Student: The target is a PBECR2 nuclease fold domain-containing protein from Sedimentibacter.

Target sequence: MSEKFDIDNVVENVYELGLLKLSIIELLGIEAQESKILISKDKITYTKKHCKDYSCYDEFKLHTEAAPEIIESPDYVGIHPKGDSIVFIKEISKNVLVAVRLSNTDKKWVKTIYPITDAKLNNYIRSGRLKKVDK

Starting minibinder: QIRLTEDEFQDLFDDAAEALFVFIKTGSFSAFRRRARRSRGFRRFFRLFRRYYRRNPSSSSSERALYDIFSNGWEEFKRRHLQ

The predicted pose of the binder on its target:
Amino acid sequence: MSEKFDIDNVVENVYELGLLKLSIIELLGIEAQESKILISKDKITYTKKHCKDYSCYDEFKLHTEAAPEIIESPDYVGIHPKGDSIVFIKEISKNVLVAVRLSNTDKKWVKTIYPITDAKLNNYIRSGRLKKVDK
Amino acid sequence: QIRLTEDEFQDLFDDAAEALFVFIKTGSFSAFRRRARRSRGFRRFFRLFRRYYRRNPSSSSSERALYDIFSNGWEEFKRRHLQ
């Protein structure tokens, strides 16, 4: 069950955004187990530094609060080049990347949420770092 | 008196979250203790978390209760040590 957060009124200390599904684990070919993906109140506050990457606050709010949807039904998934996180990418209006730190447990924390350009997305696709998620 | 940058807090948070997940799975503070040996900042946080955990009668009742205890300890740690 995914929980939605309101960036203007963060009432819970932790939100369950969704699952790292077995189908995604298999697509990525990684050693992991199906896991709950969590975000902390502290991280929600910290991600406000990315407001400047959007045209206005309302755009930032809409895209950031889409994190549960991005995790539930991503367009692309991959492993960050440093090997320490899984990335989920979905086009809302802009392409948004949610990075989730890998762990050896059945729980994983969101590390960061930010928009990426079409050019950068295409570069990741061409380099083979992303897998397209079939709908 | 330890003072940490925001970047150092983010790095510590990642480690603290992993140690919490091990604690949830195993009931053991071993991951906290291991990390506390390598970092004075982490050791300060671990002491706060452990104190809050021991003082909270509902601490073993749910993962949500543990997340709340963890978050309370983290907020106190930041209040004391953020530059």
């Amino acid at each position: 069950m995914s929980e939605k957060f309101d960036i203007d009124n963060v009432v819970e200390n932790v939100y369950e955004l969704g699952l790292l599904k077995l189908s995604i684990i298999e697509l990525l070919g990684i050693e992991a187990q199906e896991s709950k993906i969590l975000i902390s109140k502290d991280k929600i506050t910290y991600t406000k530094k990315h407001c400047k990457d959007y045209s206005c606050y309302d755009e930032f709010k809409l895209h950031t609060e889409a994190a549960p949807e991005i995790i539930e039904s991503p367009d692309y998934v991959g492993i960050h080049p440093k090997g320490d996180s899984i990335v989920f990418i979905k086009e809302i209006s802009k392409n948004v990347l949610v990075a989730v730190r890998l762990s050896n447990t059945d729980k994983k924390w969101v590390k960061t949420i930010y928009p990426i350009t079409d050019a950068k997305l295409n570069n990741y696709i061409r380099s083979g770092r992303l897998k397209k998620v079939d709908k | 008196q330890i003072r940490l940058t925001e970047d150092e807090f983010q790095d510590l948070f990642d480690d603290a979250a992993e140690a919490l997940f091990v604690f949830i799975k195993t009931g053991s503070f071993s991951a906290f203790r291991r990390r506390a040996r390598r970092s004075r900042g982490f050791r300060r946080f671990f002491r706060l978390f452990r104190r809050y955990y021991r003082r909270n009668p509902s601490s073993s009742s749910s993962e949500r209760a543990l997340y709340d205890i963890f978050s309370n300890g983290w907020e106190e740690f930041k209040r004391r040590h953020l530059q």

Tutor: All structures here are computed models, and the binding outcomes are predictions drawn from them, not measurements.

Student: The first mutant is F21Q/E75S. The binder's Phe21, in helix 1, lies against the target's Leu38, Thr105 and Lys107 through Trp109; Glu75, in helix 4, sits near the target's like-charged Asp42. Briefly, how does binding change?

Tutor: Predicted binding erodes badly, so the starting design stays. The mutant cannot be placed reliably on the target. Losing the ring's broad contact may matter, but the two substitutions can't be separated.

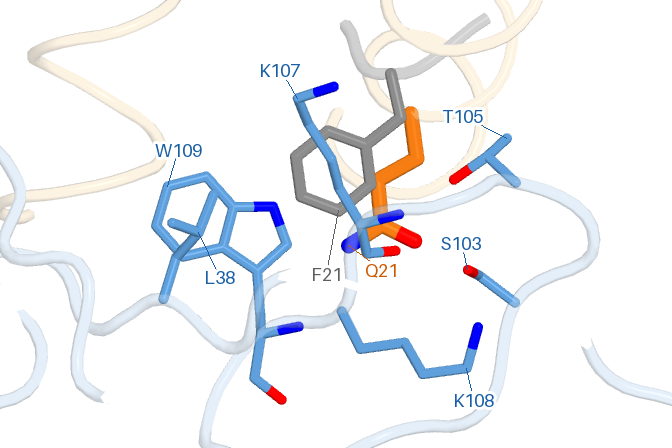
F21Q overlaid on the earlier pose near Leu38, Lys107 and Trp109, with the old side chain gray, the new one orange and target residues blue. Each close-up shows one of several predicted models, with close polar atoms joined by dashes; the discussion ignores those that don't recur across predictions.

Student: F21D/S71F replaces that same ring along with Ser71, which touches the target's Asn13 from helix 4. Does it favour binding or disfavour it?

Tutor: The prediction favours it, and this becomes the running best. Asp21 keeps contact with the target's Thr105 and Lys107 and hydrogen-bonds to Trp109, while Phe71 reaches beyond Asn13 to Val14 and Ser40. Either substitution, or both, could be responsible.

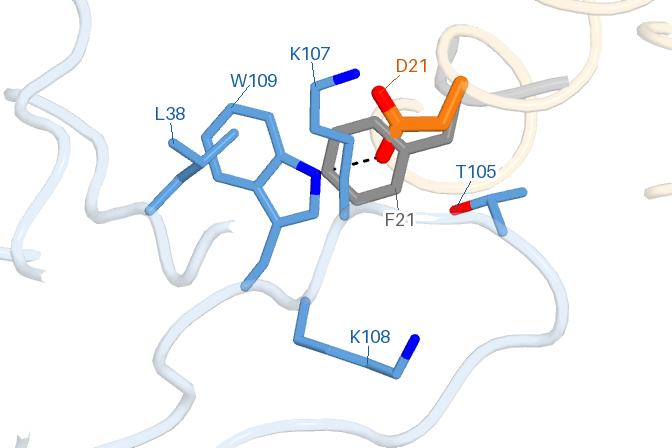
F21D beside the target's Leu38, Thr105, Lys107 and Trp109.

Student: F71L changes the ring now resting on the target's Asn13, Val14 and Ser40. Is it a stronger or weaker binder than the running best?

Tutor: Neither; it is predicted to be about on par, and Phe71 stays. Leucine misses Ser40 but still covers Asn13 and Val14, suggesting that nonpolar bulk matters more here than aromaticity.

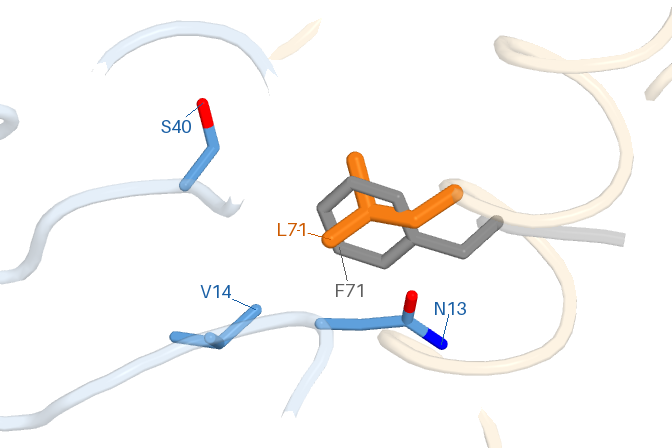
F71L with the target's Asn13, Val14 and Ser40.

Student: In helix 1, Phe13 sits against the target's Ser40 and Trp109. Would F13Y bind more weakly or more strongly?

Tutor: More weakly, the model suggests, so Phe13 is kept. Tyrosine hydrogen-bonds to Ser40 and touches the target's Lys43, but leaves Trp109. The new bond apparently doesn't repay the lost aromatic contact.

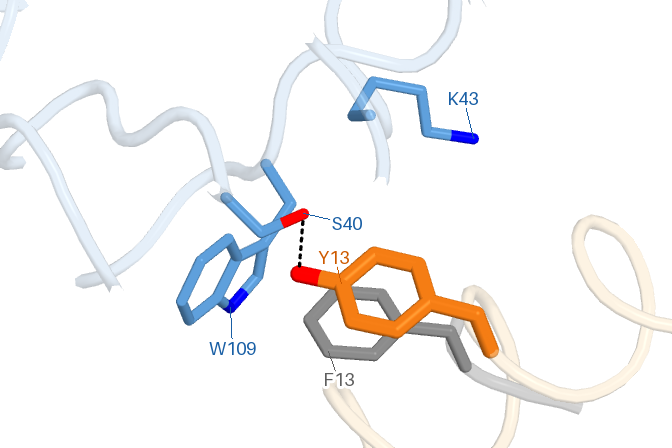
F13Y among the target's Ser40, Lys43 and Trp109.

Student: D21N/F71Q puts amides in place of Asp21, by the target's Thr105, Lys107 and Trp109, and Phe71, by Asn13, Val14 and Ser40. What is the consequence?

Tutor: Predicted binding becomes much weaker, and neither is kept. Asn21 hydrogen-bonds to Thr105, Trp109 and the Lys107 backbone, but Gln71 touches only Asn13, and the binder's Phe13 loses Trp109. Reduced nonpolar contact or the missing negative charge could each explain it.

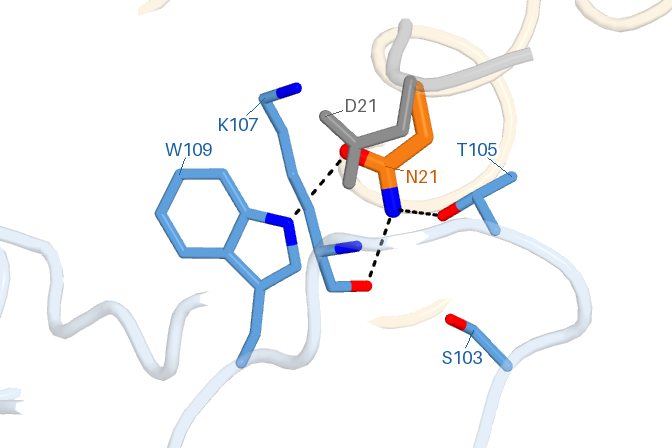
D21N near the target's Thr105, Lys107 and Trp109.

Student: Ala17, in helix 1, lies against the target's Trp109. What does A17R do?

Tutor: It sharply erodes predicted binding, so alanine stays. Arginine still touches Trp109, but the binder's Phe13 comes off that ring and Asp21 leaves the target's Thr105. A long, charged side chain probably crowds a close fit.

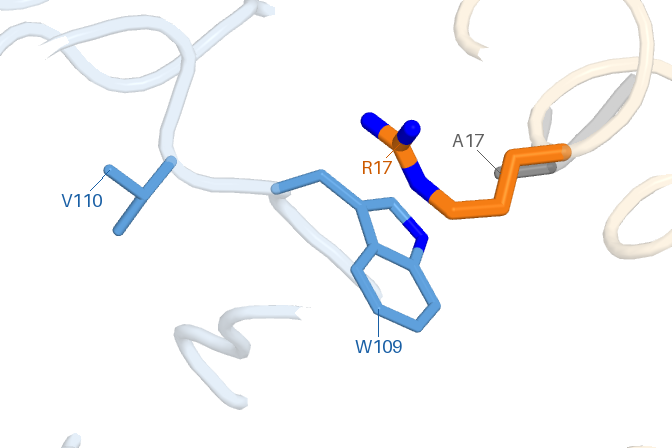
A17R beside the target's Trp109 and Val110.

Student: Next along helix 1, Glu18 forms a salt bridge with the target's Arg101 and touches Ser103. Does E18I favour binding or disfavour it?

Tutor: Favours it, by the prediction, and Ile18 joins the running best. Isoleucine nestles against both Arg101 and Ser103. Arginine has a nonpolar stem, and covering it may be worth more than this salt bridge, especially as the binder's Asp15 already pairs with its charge.

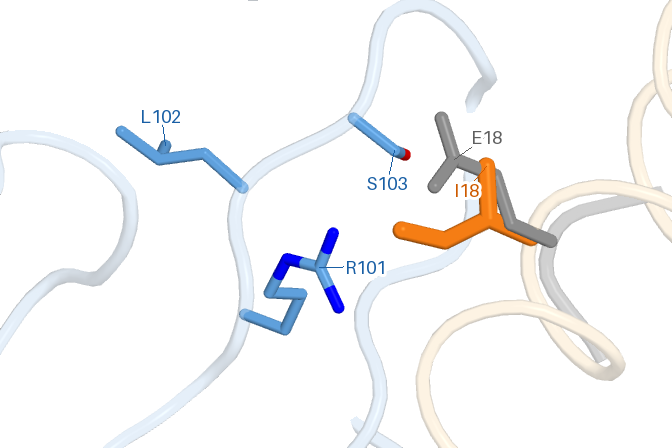
E18I with the target's Arg101, Leu102 and Ser103.

Student: Glu75 still sits near the target's negative Asp42. Is the E75Q mutant stronger or weaker than the running best?

Tutor: Neither, with predicted binding about level, so Glu75 remains. Glutamine only grazes Asp42. Any repulsion from the glutamate seems too mild to matter.

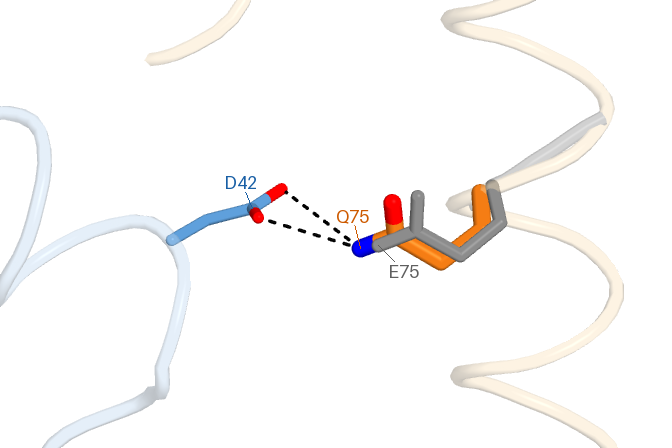
E75Q near the target's Asp42.

Student: Would I18W, replacing the isoleucine against the target's Arg101 and Ser103, bind more weakly or more strongly?

Tutor: Weaker is the expectation, and Ile18 stays. Tryptophan touches Ser103 and hydrogen-bonds to the target's Asn104, but gives up Arg101. The large ring may not fit where isoleucine does.

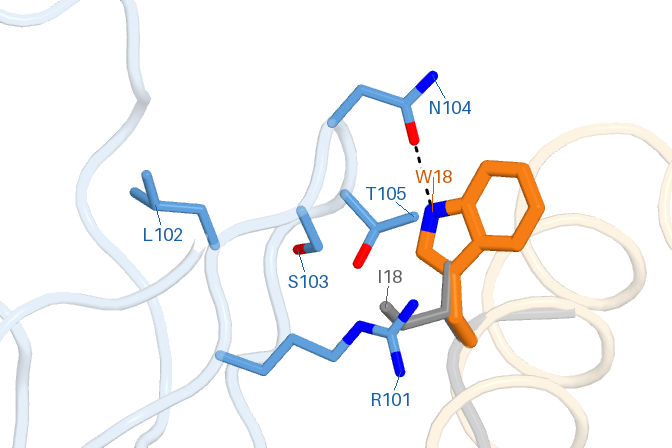
I18W along the target's stretch from Arg101 to Thr105.

Student: Asp15, in helix 1, makes that salt bridge with the target's Arg101. What consequence does D15L have?

Tutor: Binding becomes far weaker in the model, so Asp15 is retained. Leucine finds no lasting contact and the binder shifts, with Ile18 leaving the target's Ser103 and Trp74 losing its hydrogen bond to the target's Asp42. This salt bridge seems to anchor the pose.

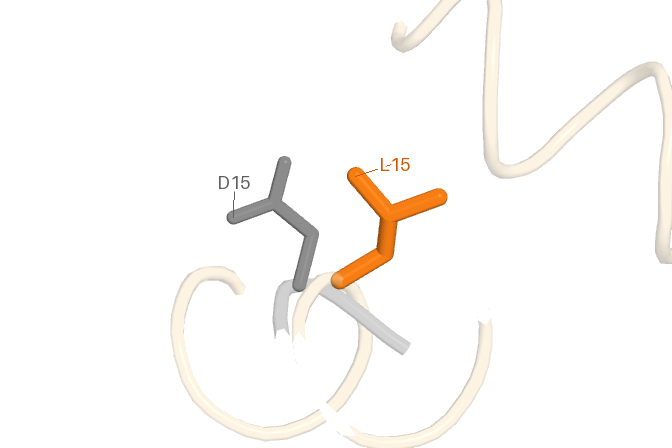
D15L, with the old binder overlaid on the new pose and no target residue near enough to draw.

Student: In the running best, Phe71 touches the target's Asn13, Val14, Ser40 and Trp109. Briefly, how does F71Y change binding?

Tutor: It erodes predicted binding severely, and phenylalanine stays. Tyrosine hydrogen-bonds to the backbone of the target's Asp42 but leaves Val14 and Trp109, and the binder's Trp74 loses its own bond to Asp42. The hydroxyl may draw the ring off its nonpolar seat.

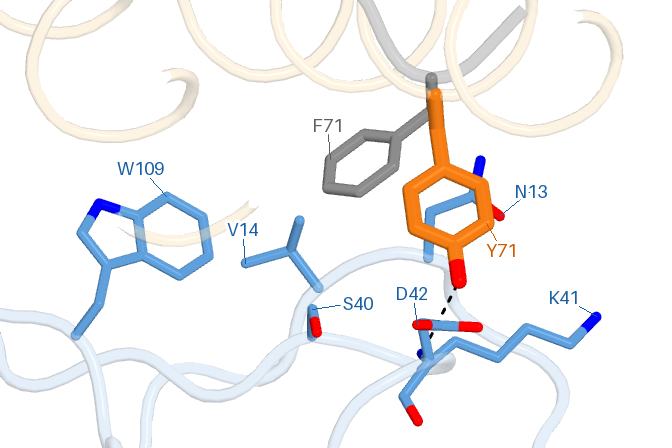
F71Y among the target's Asn13, Val14, Ser40, Asp42 and Trp109.

Student: The binder's Asp14, in helix 1, forms salt bridges with the target's Lys43 and Lys111. Does D14L favour binding or disfavour it?

Tutor: The model favours it, and Leu14 is carried forward. Leucine lies against the target's Arg101, Trp109 and Lys111. The indole ring and the stems of the basic residues likely make a greasy patch, whose burial outweighs salt bridges that compete with water.

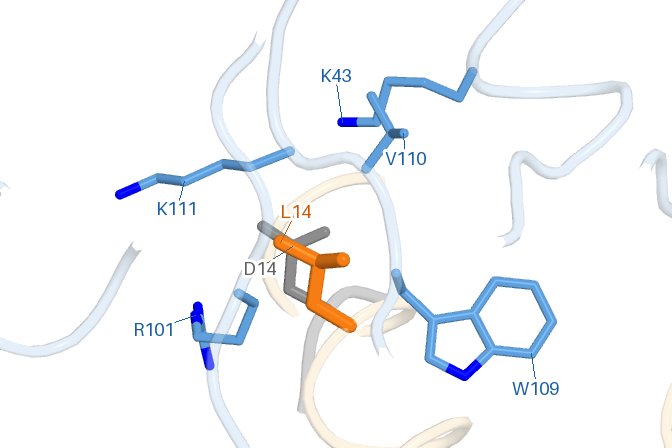
D14L with the target's Lys43, Arg101, Trp109 and Lys111.

Student: Asp21 touches the target's Thr105 and Lys107 and hydrogen-bonds to Trp109. Is D21V stronger or weaker than the running best?

Tutor: Much weaker, as predicted here, so Asp21 stays. Valine keeps the Thr105 and Lys107 contacts but cannot bond to Trp109, and the binder's Ile18 slips off Arg101. The hydrogen bond probably matters, perhaps along with a negative charge near Lys107.

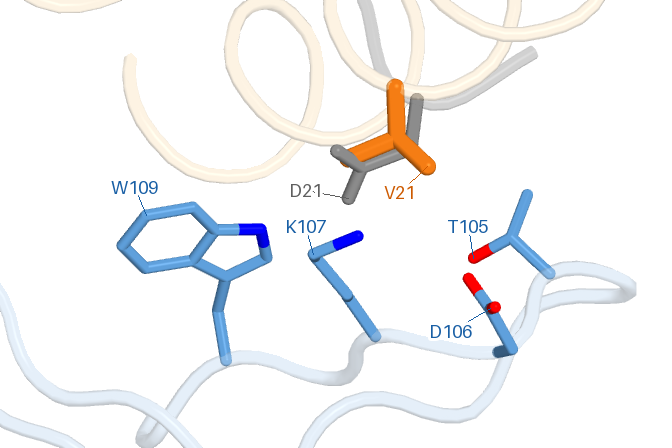
D21V beside the target's Thr105, Lys107 and Trp109.

Student: E75K reverses the binder's charge near the target's Asp42. Would it bind more weakly or more strongly?

Tutor: Probably neither; the predictions are roughly equal, and Glu75 stays. Lysine makes no persistent contact with the target. With negative, neutral and positive side chains faring alike, this position looks peripheral.

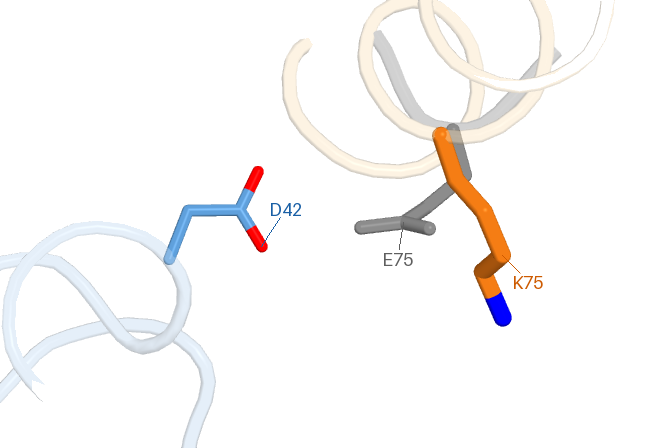
E75K near the target's Asp42.

Student: A17L/I18E alters the alanine against the target's Trp109 and the isoleucine against Arg101 and Ser103. What follows for binding?

Tutor: Predicted binding becomes far weaker, and both are dropped. Glu18 regains its salt bridge to Arg101 and Leu17 touches Trp109, but the binder's Phe13 loses that ring, as it does with Arg17. Crowding is plausible, though glutamate is already the poorer choice at 18, so the blame can't be apportioned.

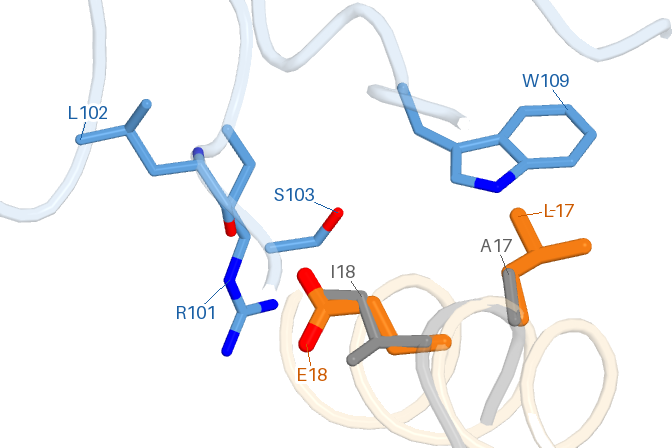
A17L/I18E with the target's Arg101, Ser103 and Trp109.

Student: Phe71 now rests on the target's Asn13 and Val14. What does F71R do?

Tutor: It greatly erodes computed binding, so Phe71 remains. Arginine keeps Asn13 and gains a salt bridge to the target's Asp42, yet loses Val14, as glutamine and tyrosine do. Covering that valine appears more valuable than a polar bond nearby.

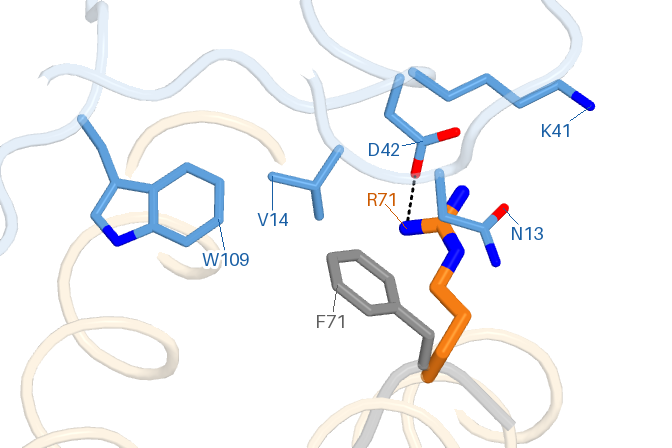
F71R among the target's Asn13, Val14 and Asp42.

Student: The binder's Leu14 contacts the target's Arg101, Trp109 and Lys111. Does L14A favour binding or disfavour it?

Tutor: The prediction strongly disfavours it, and leucine stays. Alanine reaches only Arg101, and the binder's Asp15 loses its salt bridge to that residue. Leucine's advantage thus seems to come from filling the space, beyond simply removing aspartate's charge.

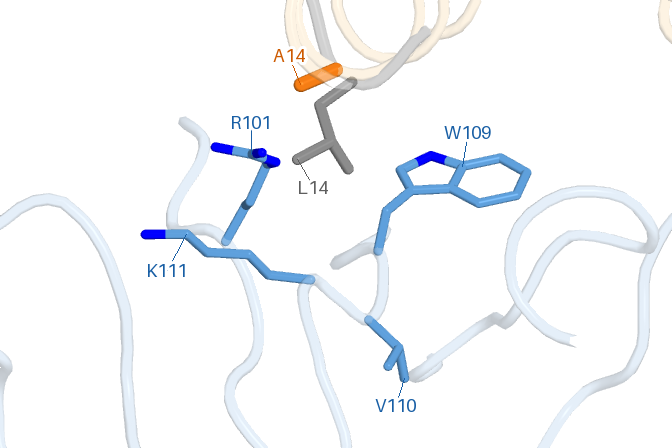
L14A beside the target's Arg101, Trp109 and Lys111.

Student: Which design is best overall?

Tutor: The one carrying D14L/E18I/F21D/S71F. It has a confidently modelled interface and is predicted to bind far better than the starting design.

Final sequence: QIRLTEDEFQDLFLDAAIALDVFIKTGSFSAFRRRARRSRGFRRFFRLFRRYYRRNPSSSSSERALYDIFFNGWEEFKRRHLQ

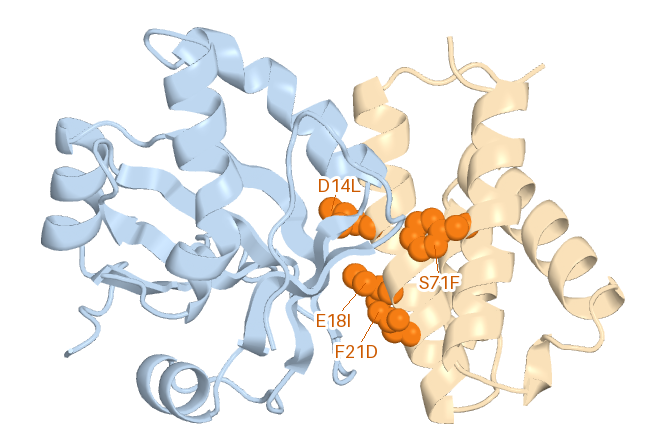
The final complex, with the target pale blue, the binder pale orange and side chains that differ from the start as orange spheres.

Student: What does this target want from a binder?

Tutor: The predictions favour close nonpolar contact from helix 1 around the target's Trp109 and Arg101: phenylalanine at binder position 13, leucine at 14, a small alanine at 17 and isoleucine at 18. They also favour Asp15 pairing with Arg101 and Asp21 hydrogen-bonding to Trp109. On helix 4, position 71 does best with phenylalanine or leucine over the target's Asn13 and Val14, while the charge at 75 matters little. The binder's Trp74 and Lys78 engage the target's Asp42, and its Glu63 pairs with Lys107, though these positions are untested.

The predictions argue against tyrosine at 13 or 71, arginine at 71, bulk at 17, tryptophan at 18, alanine at 14, and trading Asp15 or Asp21 for an aliphatic residue. A new hydrogen bond or salt bridge tends to be a poor exchange here when it costs a snug nonpolar contact.